# Editing a minibinder against 3-hydroxylacyl-ACP dehydratase

The target, 3-hydroxylacyl-ACP dehydratase from Comamonadaceae: MCLLDGVVQAAPEAITCRAASHRLPDHPMRQAGRLGAACGVEYAAQAMALHGAMLAEQRQAPQARMGFLISLRGVKLHVARLDDIAADLTVHASCEADNGDHCVYGFRLSAEGRLLVEGRATVMLDVPVPAPT

The starting 65-residue minibinder: LFKSASEYGDEYFKFMRKLMKKLQKAEEEHGVNVAEVLDELEFSFDPEDVFRQAERIIERKIRAR

Folding the sequences together gives this model.
């Protein structure tokens, strides 16, 4: 399930995505009519996955690669919920450290310049995708 | 635990959906600080372990209030 609507900007060190799915009444992560701000972590994870896929393509990796979320640090939720935000979300993820098999991303979600969610995520990279069956 | 792409993305999303709903419920019902729970989790390849961690952390924070 893809929560992002598009890539605004992508570079070797960072990616910025846009999303409008937070306003969908049938959003799969809604509970009791709300989309809690912690769901911003999933938006960030999908942006990091897109960034990792872009880097793998640029390095001409022979097969699709996946990242796994390992830990979160410094998570701050500046709002309680996302579903009542009228503007599109801007999802930014910046690779702050890369040791070959782990990457630390700083991430931020914002809307019209207002910071909503931030944190850092450690992601394990380079996990082969099993063959389709 | 897998992310993005095909079948693996679907399983990861189901896991994250369940986790986020559990966190939202803890916040609404008990005032648990969800950001603190997220900072304490160690995500592994075993989603049941992650859910058990979340339950223990939430319970501890409820008791400490």
């Amino acid at each position: 399930m893809c929560l992002l609507d598009g890539v605004v900007q992508a570079a070797p060190e960072a990616i910025t995505c846009r999303a409008a799915s937070h306003r969908l009444p049938d959003h799969p992560m809604r509970q009791a009519g709300r989309l809690g701000a912690a769901c911003g972590v999933e938006y960030a994870a999908q942006a990091m996955a897109l960034h990792g896929a872009m880097l793998a393509e640029q390095r001409q990796a022979p097969q699709a690669r996946m990242g796994f979320l390992i830990s979160l640090r410094g998570v701050k939720l500046h709002v309680a919920r996302l579903d009542d935000i009228a503007a599109d979300l801007t999802v930014h993820a910046s690779c702050e450290a890369d040791n070959g098999d782990h990457c630390v991303y700083g991430f931020r979600l914002s809307a019209e310049g207002r910071l909503l969610v931030e944190g850092r995520a450690t992601v394990m990279l380079d996990v082969p995708v099993p063959a389709p069956t | 635990l897998f992310k993005s792409a095909s079948e693996y993305g679907d399983e990861y999303f189901k896991f994250m959906r369940k986790l986020m709903k559990k966190l939202q419920k803890a916040e609404e019902e008990h005032g648990v600080n969800v950001a603190e729970v997220l900072d304490e989790l160690e995500f592994s390849f075993d989603p049941e372990d992650v859910f058990r961690q979340a339950e223990r952390i939430i319970e501890r924070k409820i008791r400490a209030r």

The binder's first helix lies across target loop residues Pro28, Met29 and Gln31 and the helix bearing Ala38 and Glu42. Its second helix and the following loop meet a largely hydrophobic stretch of the target, from Phe68 to Leu77, with exposed backbone groups.

Every structure and binding outcome here is a prediction from a modelled interface, not a measurement. Each variant is built on and compared with the baseline, the best design so far.

## K3Q/Q24V/A35S/D39W

How does K3Q/Q24V/A35S/D39W affect binding strength? Predicted strength falls sharply, and no reliable complex emerges. Binder Gln24 and Asp39 hydrogen-bond to the target backbone in the baseline, and hydrophobic replacements may forfeit those anchors, though no edit is isolated.

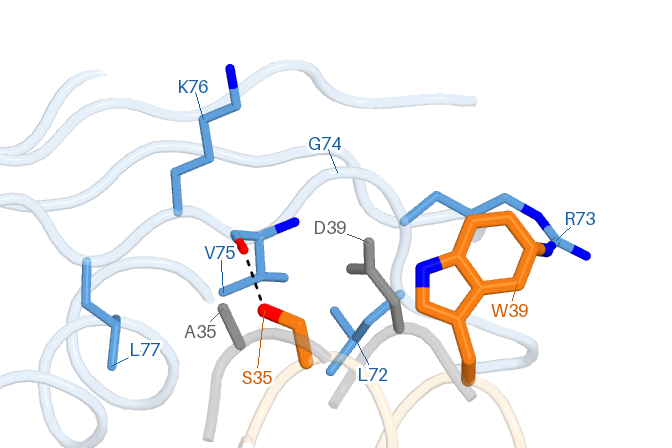
D39W and A35S near target Arg73, Val75 and Leu77, with old side chains gray, new ones orange and target residues blue. Here and below, any dashes link polar atoms that lie close in one sampled model; only those that persist from model to model count as bonds in the text.

## D10N/L38Y

Is complex formation favoured or disfavoured by D10N/L38Y? It is predicted to be disfavoured. Binder Tyr38 keeps leucine's contacts with target Leu72 and Val75 and hydrogen-bonds to target Ala38. However, binder Ala35 and Asp39 each lose an interaction, suggesting that the larger ring unsettles its neighbours.

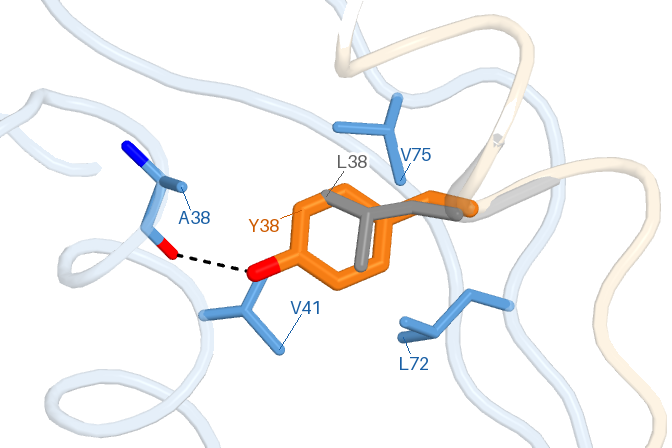
L38Y among target Ala38, Val41, Leu72 and Val75.

## K3R/R17E

Does binding survive K3R/R17E intact? Yes, predicted binding is about the same, and the baseline stays. Binder Glu17 still rests against target Pro28 and Met29, while binder Lys21 takes over the hydrogen bond to the Pro28 backbone, perhaps compensating for the lost arginine.

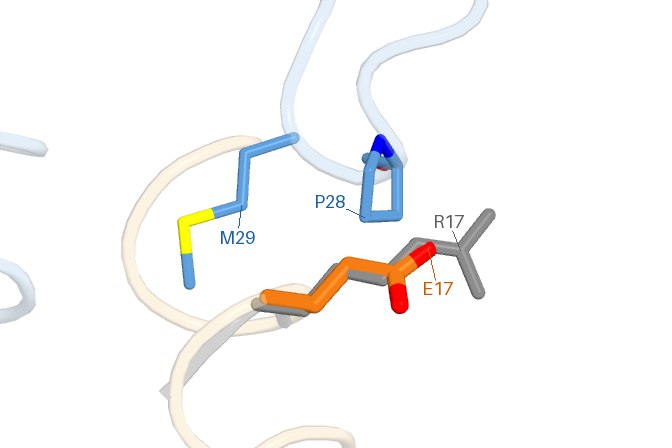
R17E beside target Pro28 and Met29.

## K3R/K21A/D39S/F43R

What would you expect from K3R/K21A/D39S/F43R? Expect weaker binding. The binder shifts, and its Arg43 keeps the backbone pairing with target Ile70 but loses phenylalanine's contacts with Leu69 and Leu72, unlikely partners for a charged group. Binder Ala21 and Ser39 also give up packing, so the cost may be shared.

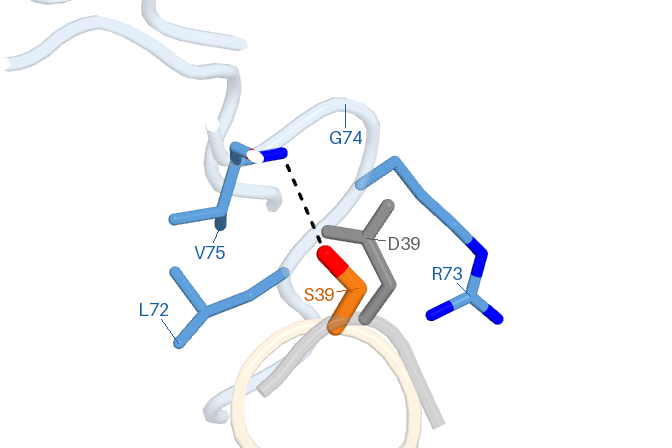
D39S beside target Arg73, Gly74 and Val75.

## D10I/Q24W

Would D10I/Q24W be worth keeping? No, predicted binding declines. Binder Trp24 spreads over target Gln31, Arg34 and Gly36 but loses glutamine's hydrogen bond to the Gly36 backbone. The salt bridge from binder Glu28 to target Arg34 also disappears. Added bulk seems a poor trade for these polar links.

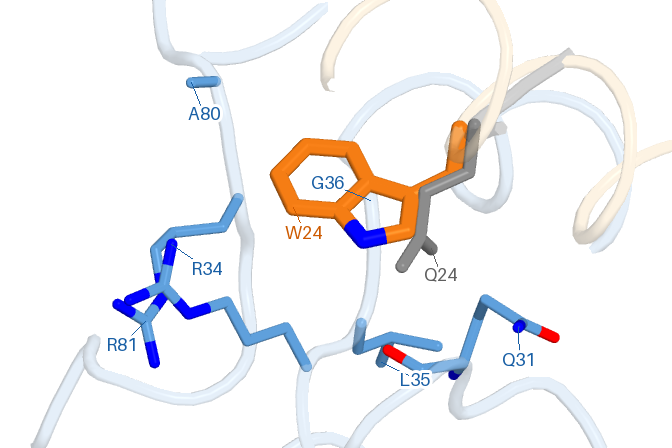
Q24W near target Gln31, Arg34 and Gly36.

## Q24S/F43Y

What does Q24S/F43Y do to binding strength? Computed strength decreases, and the binder shifts. Its Tyr43 preserves the old ring's contacts and adds target Ser71. Binder Ser24, probably too short, loses the hydrogen bonds to target Gln31 and Gly36, making it the likelier cause.

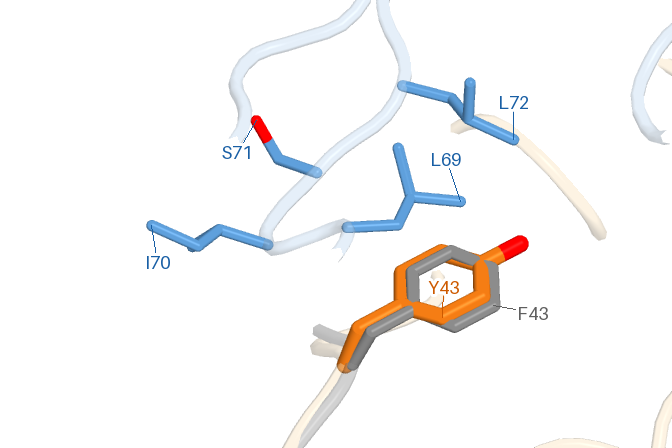
F43Y along target Leu69, Ile70, Ser71 and Leu72.

## L1M/K21R

Does L1M/K21R favour or disfavour complex formation? Neither, by prediction, so the baseline stays. Binder Arg21 trades contact with target Met29 for a hydrogen bond to the Pro28 backbone, apparently an even exchange. Binder Met1 only grazes the target.

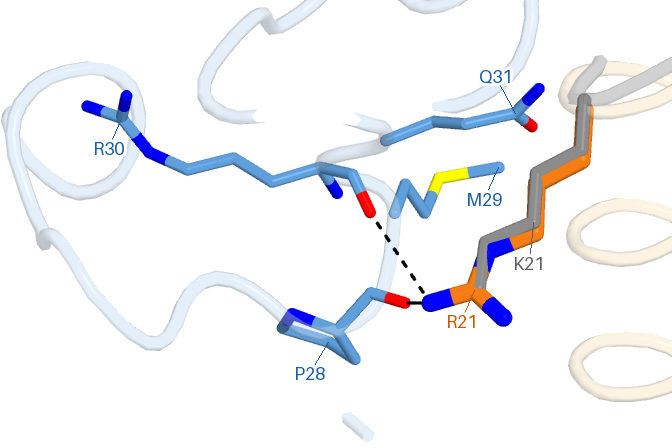
K21R near target Pro28, Met29 and Gln31.

## Y12S/F13E

Does binding come through Y12S/F13E intact? No, it is predicted to weaken. Binder Phe13 nestles among target Met1, Leu3, Pro28, Met29 and Glu42, whereas glutamate retains only Met1. A negative charge probably suits neither the hydrophobic lining nor Glu42. Binder Ser12 also loses tyrosine's light contacts.

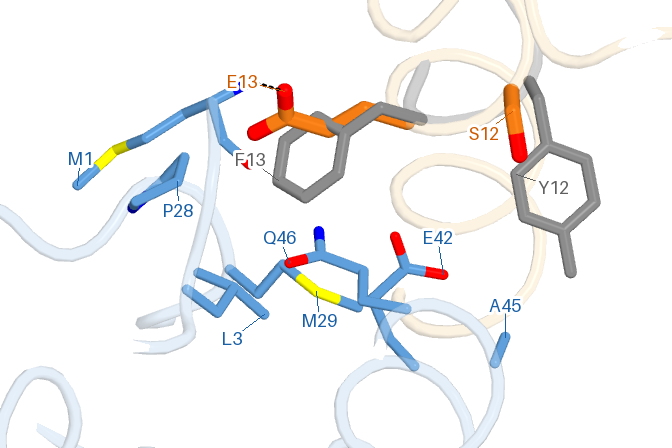
F13E and Y12S near target Met1, Leu3, Met29 and Glu42.

## S4I/Q24H/E27T/F43Y

What should happen with S4I/Q24H/E27T/F43Y? Expect much weaker binding. Without a dependable bound structure, contacts cannot explain the drop. Histidine may fail to reproduce the hydrogen bonds of binder Gln24, but the other edits could contribute.

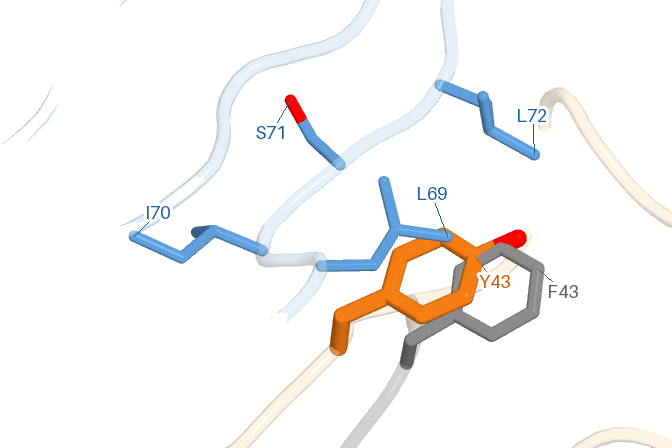
F43Y beside target Leu69 through Leu72.

## Y12P/F13V/E42Q

Is Y12P/F13V/E42Q worth adopting? No, predicted binding declines steeply, and the binder cannot be placed with confidence. Proline may disrupt its first helix, while valine probably underfills the pocket that binder Phe13 occupies.

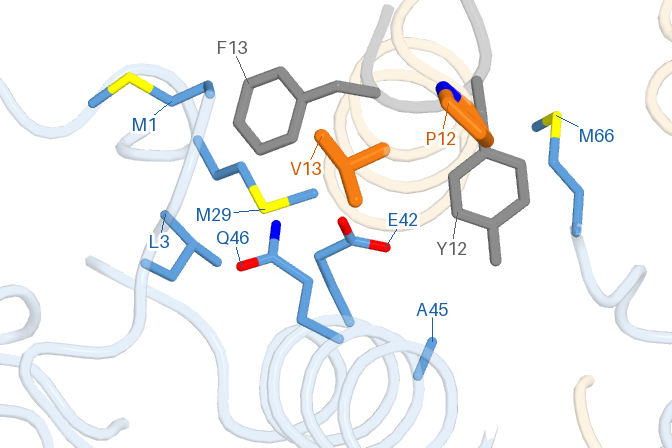
F13V and Y12P laid onto the baseline's pose, near target Met1, Leu3, Met29 and Glu42.

## L1N/D10Y/E28L/F45L

How does binding strength respond to L1N/D10Y/E28L/F45L? Modelled strength decreases. Binder Leu28 still touches target Arg34 but cannot form glutamate's salt bridge, while binder Leu45 retains target Phe68 and Met124. The binder also shifts and loses hydrogen bonds to target Pro28 and Gln31, so the salt bridge may be only part of the cost.

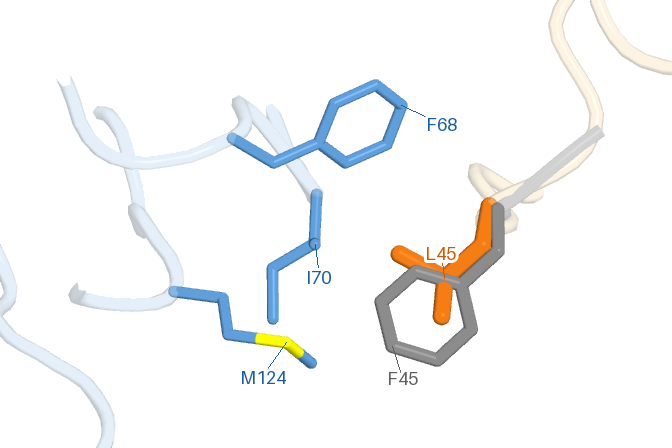
F45L near target Phe68 and Met124, with the old binder laid onto the new pose.

## L1V/K3S/F13M/E27D

Is the complex favoured or disfavoured by L1V/K3S/F13M/E27D? Disfavoured, the prediction says. Of phenylalanine's pocket contacts, binder Met13 keeps only target Glu42. The other edited positions make no lasting contact, which suggests that the pocket needs the ring's shape as well as hydrophobicity.

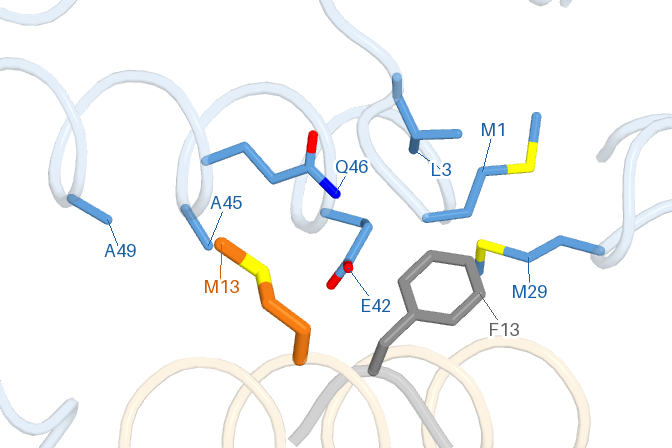
F13M among target Met1, Leu3, Met29 and Glu42.

## L1Q/R17V

Does binding survive L1Q/R17V? Yes, predicted binding improves, and this variant becomes the baseline. Binder Val17 keeps contact with target Pro28 and Met29, binder Lys21 assumes the hydrogen bond to Pro28, and binder Phe45 reaches target Val127. Lys21 does the same alongside Glu17 without a gain, so valine's compact, nonpolar surface may be what helps. Binder Gln1 makes no stable contact here, though its effect is not separated.

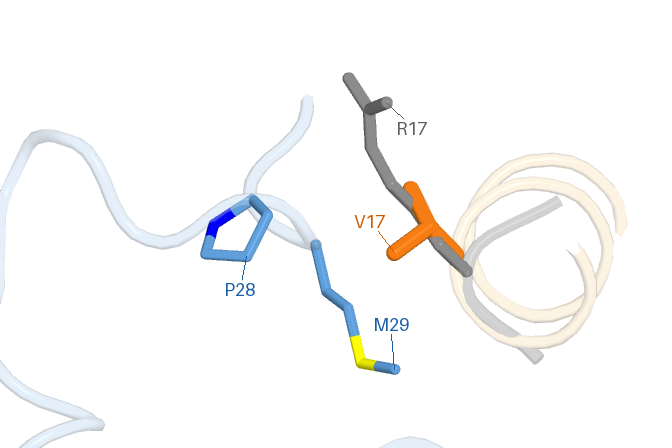
R17V beside target Pro28 and Met29.

## K3M/D39N/S44Q

What would you expect of K3M/D39N/S44Q? Expect stronger binding, and all three edits join the baseline. Binder Asn39 loses a backbone hydrogen bond to target Arg73 but keeps aspartate's packing and its bonds to Gly74 and Val75, so the negative charge appears dispensable. Binder Gln44 settles against target Ile70, and binder Met3 brushes target Pro130. No single edit can claim the gain.

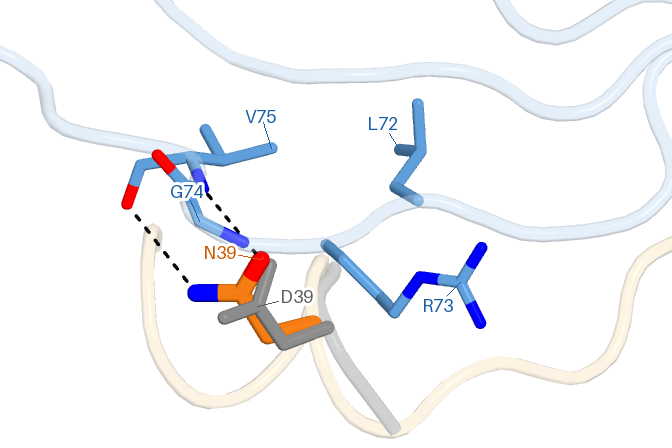
D39N beside target Arg73, Gly74 and Val75.

## F13W/V17L/K21R/N39F

Would F13W/V17L/K21R/N39F be worth carrying forward? No, computed binding is far weaker, with no trustworthy arrangement of the complex. Phenylalanine cannot supply the side-chain hydrogen bonds of binder Asn39, and tryptophan may overfill the pocket around binder position 13. Either could contribute.

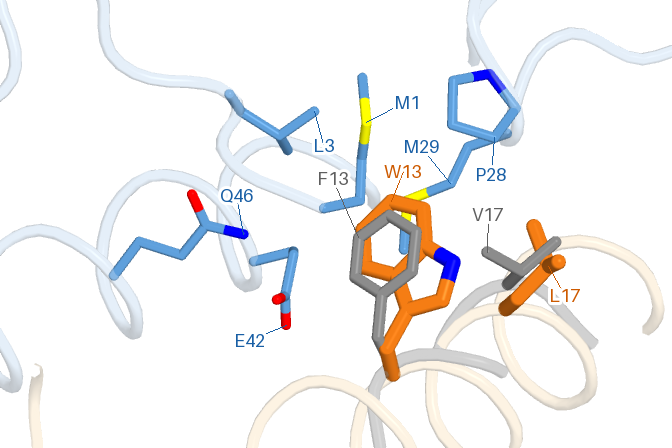
F13W and V17L near target Leu3, Pro28, Met29 and Glu42.

## F2Y/S4G/Y12F/F51L

What is the impact of F2Y/S4G/Y12F/F51L on binding strength? Predicted strength increases, making this the baseline. Binder Tyr12 only skims target Leu69, whereas Phe12 sits against Glu42, Ala45 and Leu69, perhaps because it has no hydroxyl to bury. Binder Tyr2 meets target Met66 and Phe68 in place of Pro130, and binder Met3 and Met16 gain packing. Binder Gly4 and Leu51 make little or no contact.

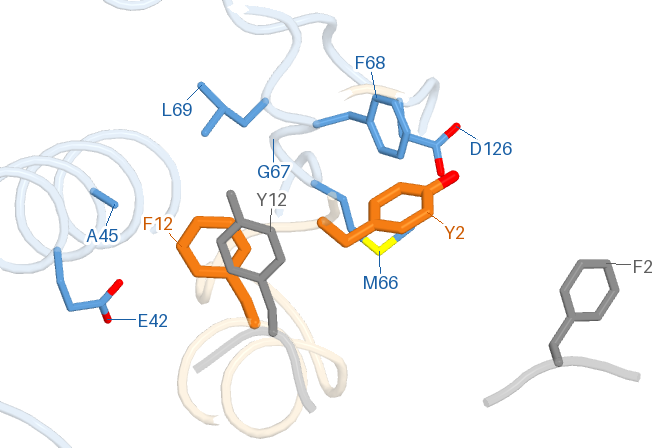
F2Y and Y12F near target Glu42, Ala45, Met66, Phe68 and Leu69, with the old binder laid onto the new pose.

## A5V/S6A/D10N/F12Y

Is complex formation favoured or disfavoured by A5V/S6A/D10N/F12Y? It is computed to be disfavoured. Although binder Val5 reaches target Ala49, the restored Tyr12 makes only glancing contact with target Glu42, Ala45 and Leu69, and binder Tyr2, Met3 and Met16 each lose a contact. This reversal supports phenylalanine at position 12 without isolating it.

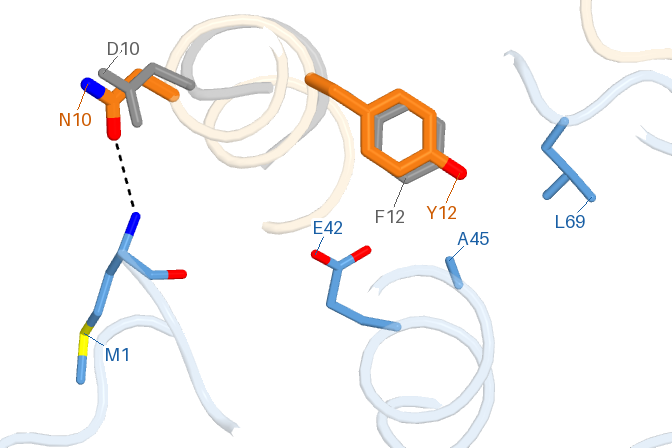
F12Y and D10N near target Met1, Glu42, Ala45 and Leu69.

## K18R/K25R/V50T

Does binding stay intact with K18R/K25R/V50T? Yes, predicted binding barely changes, and the baseline stays. Binder Arg25 turns a faint contact with target Gln31 into a hydrogen bond, while binder Phe12 loses target Glu42, possibly offsetting it. The other edits lie off the interface.

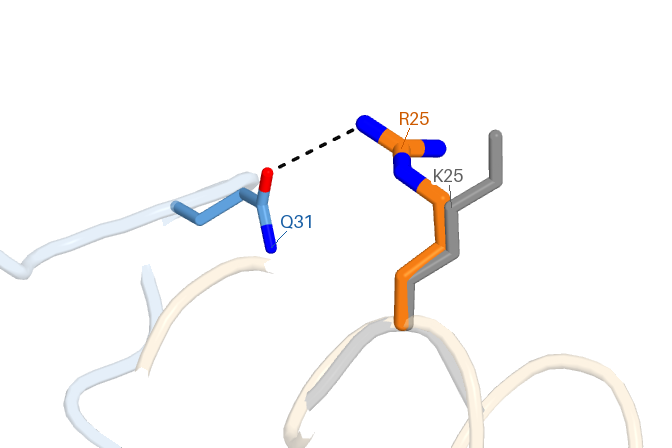
K25R beside target Gln31.

## Y2P/S6A/Q24G/L38A

What should follow from Y2P/S6A/Q24G/L38A? Expect far weaker binding, with no credible bound structure. The edits remove the binder's Tyr2 ring from target Met66 and Phe68, its Gln24 amide from target Gln31 and Gly36, and its Leu38 bulk from target Ala38 and Leu72. These losses probably compound.

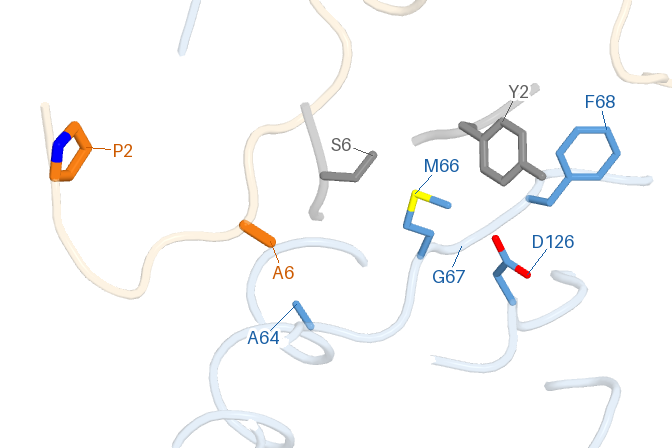
Y2P and S6A laid onto the baseline's pose, near target Met66, Gly67 and Phe68.

## The final design and what the target wants

The best design carries L1Q/R17V, K3M/D39N/S44Q and F2Y/S4G/Y12F/F51L. It has a confidently modelled interface and is predicted to bind far better than the start.

Its sequence: QYMGASEYGDEFFKFMVKLMKKLQKAEEEHGVNVAEVLNELEFQFDPEDVLRQAERIIERKIRAR

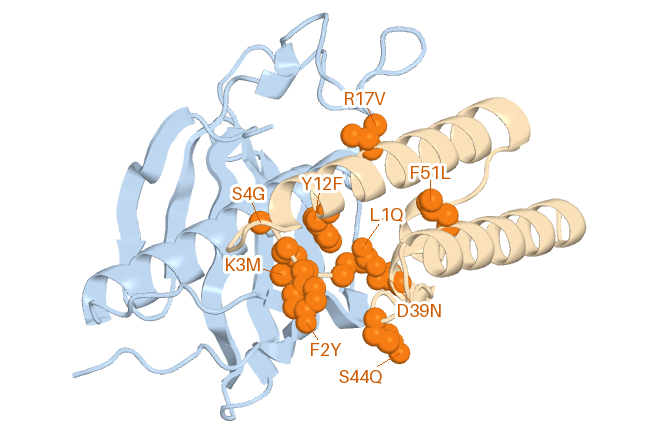
The final complex, with the target pale blue, the binder pale orange and side chains that differ from the start as orange spheres.

The predictions favour a hydrophobic face on the binder's first helix: Phe13 in the pocket lined by target Leu3 and Met29, Phe12 against target Ala45 and Leu69, and compact Val17 over target Pro28. Binder Met16 and Met20, never edited, complete that face. Binder Leu38 and Phe43 cover target Leu72, with Phe43 also pairing backbones with target Ile70. At the binder's N-terminus, Tyr2 and Met3 add packing, and the backbones of Gln1 and Met3 bond to target Leu69 and Gly67.

Around this core, they favour polar side chains that reach the target backbone: binder Gln24 for target Gln31 and Gly36, Asn or Asp at binder position 39 for target Gly74 and Val75, and Lys or Arg at binder position 21 for target Pro28.

Because the edits come in groups, these preferences are inferences. The predictions argue against replacing binder Phe13 or Gln24, resizing Leu38, or placing a large aromatic at position 39, a positive charge at 43 or proline at 12.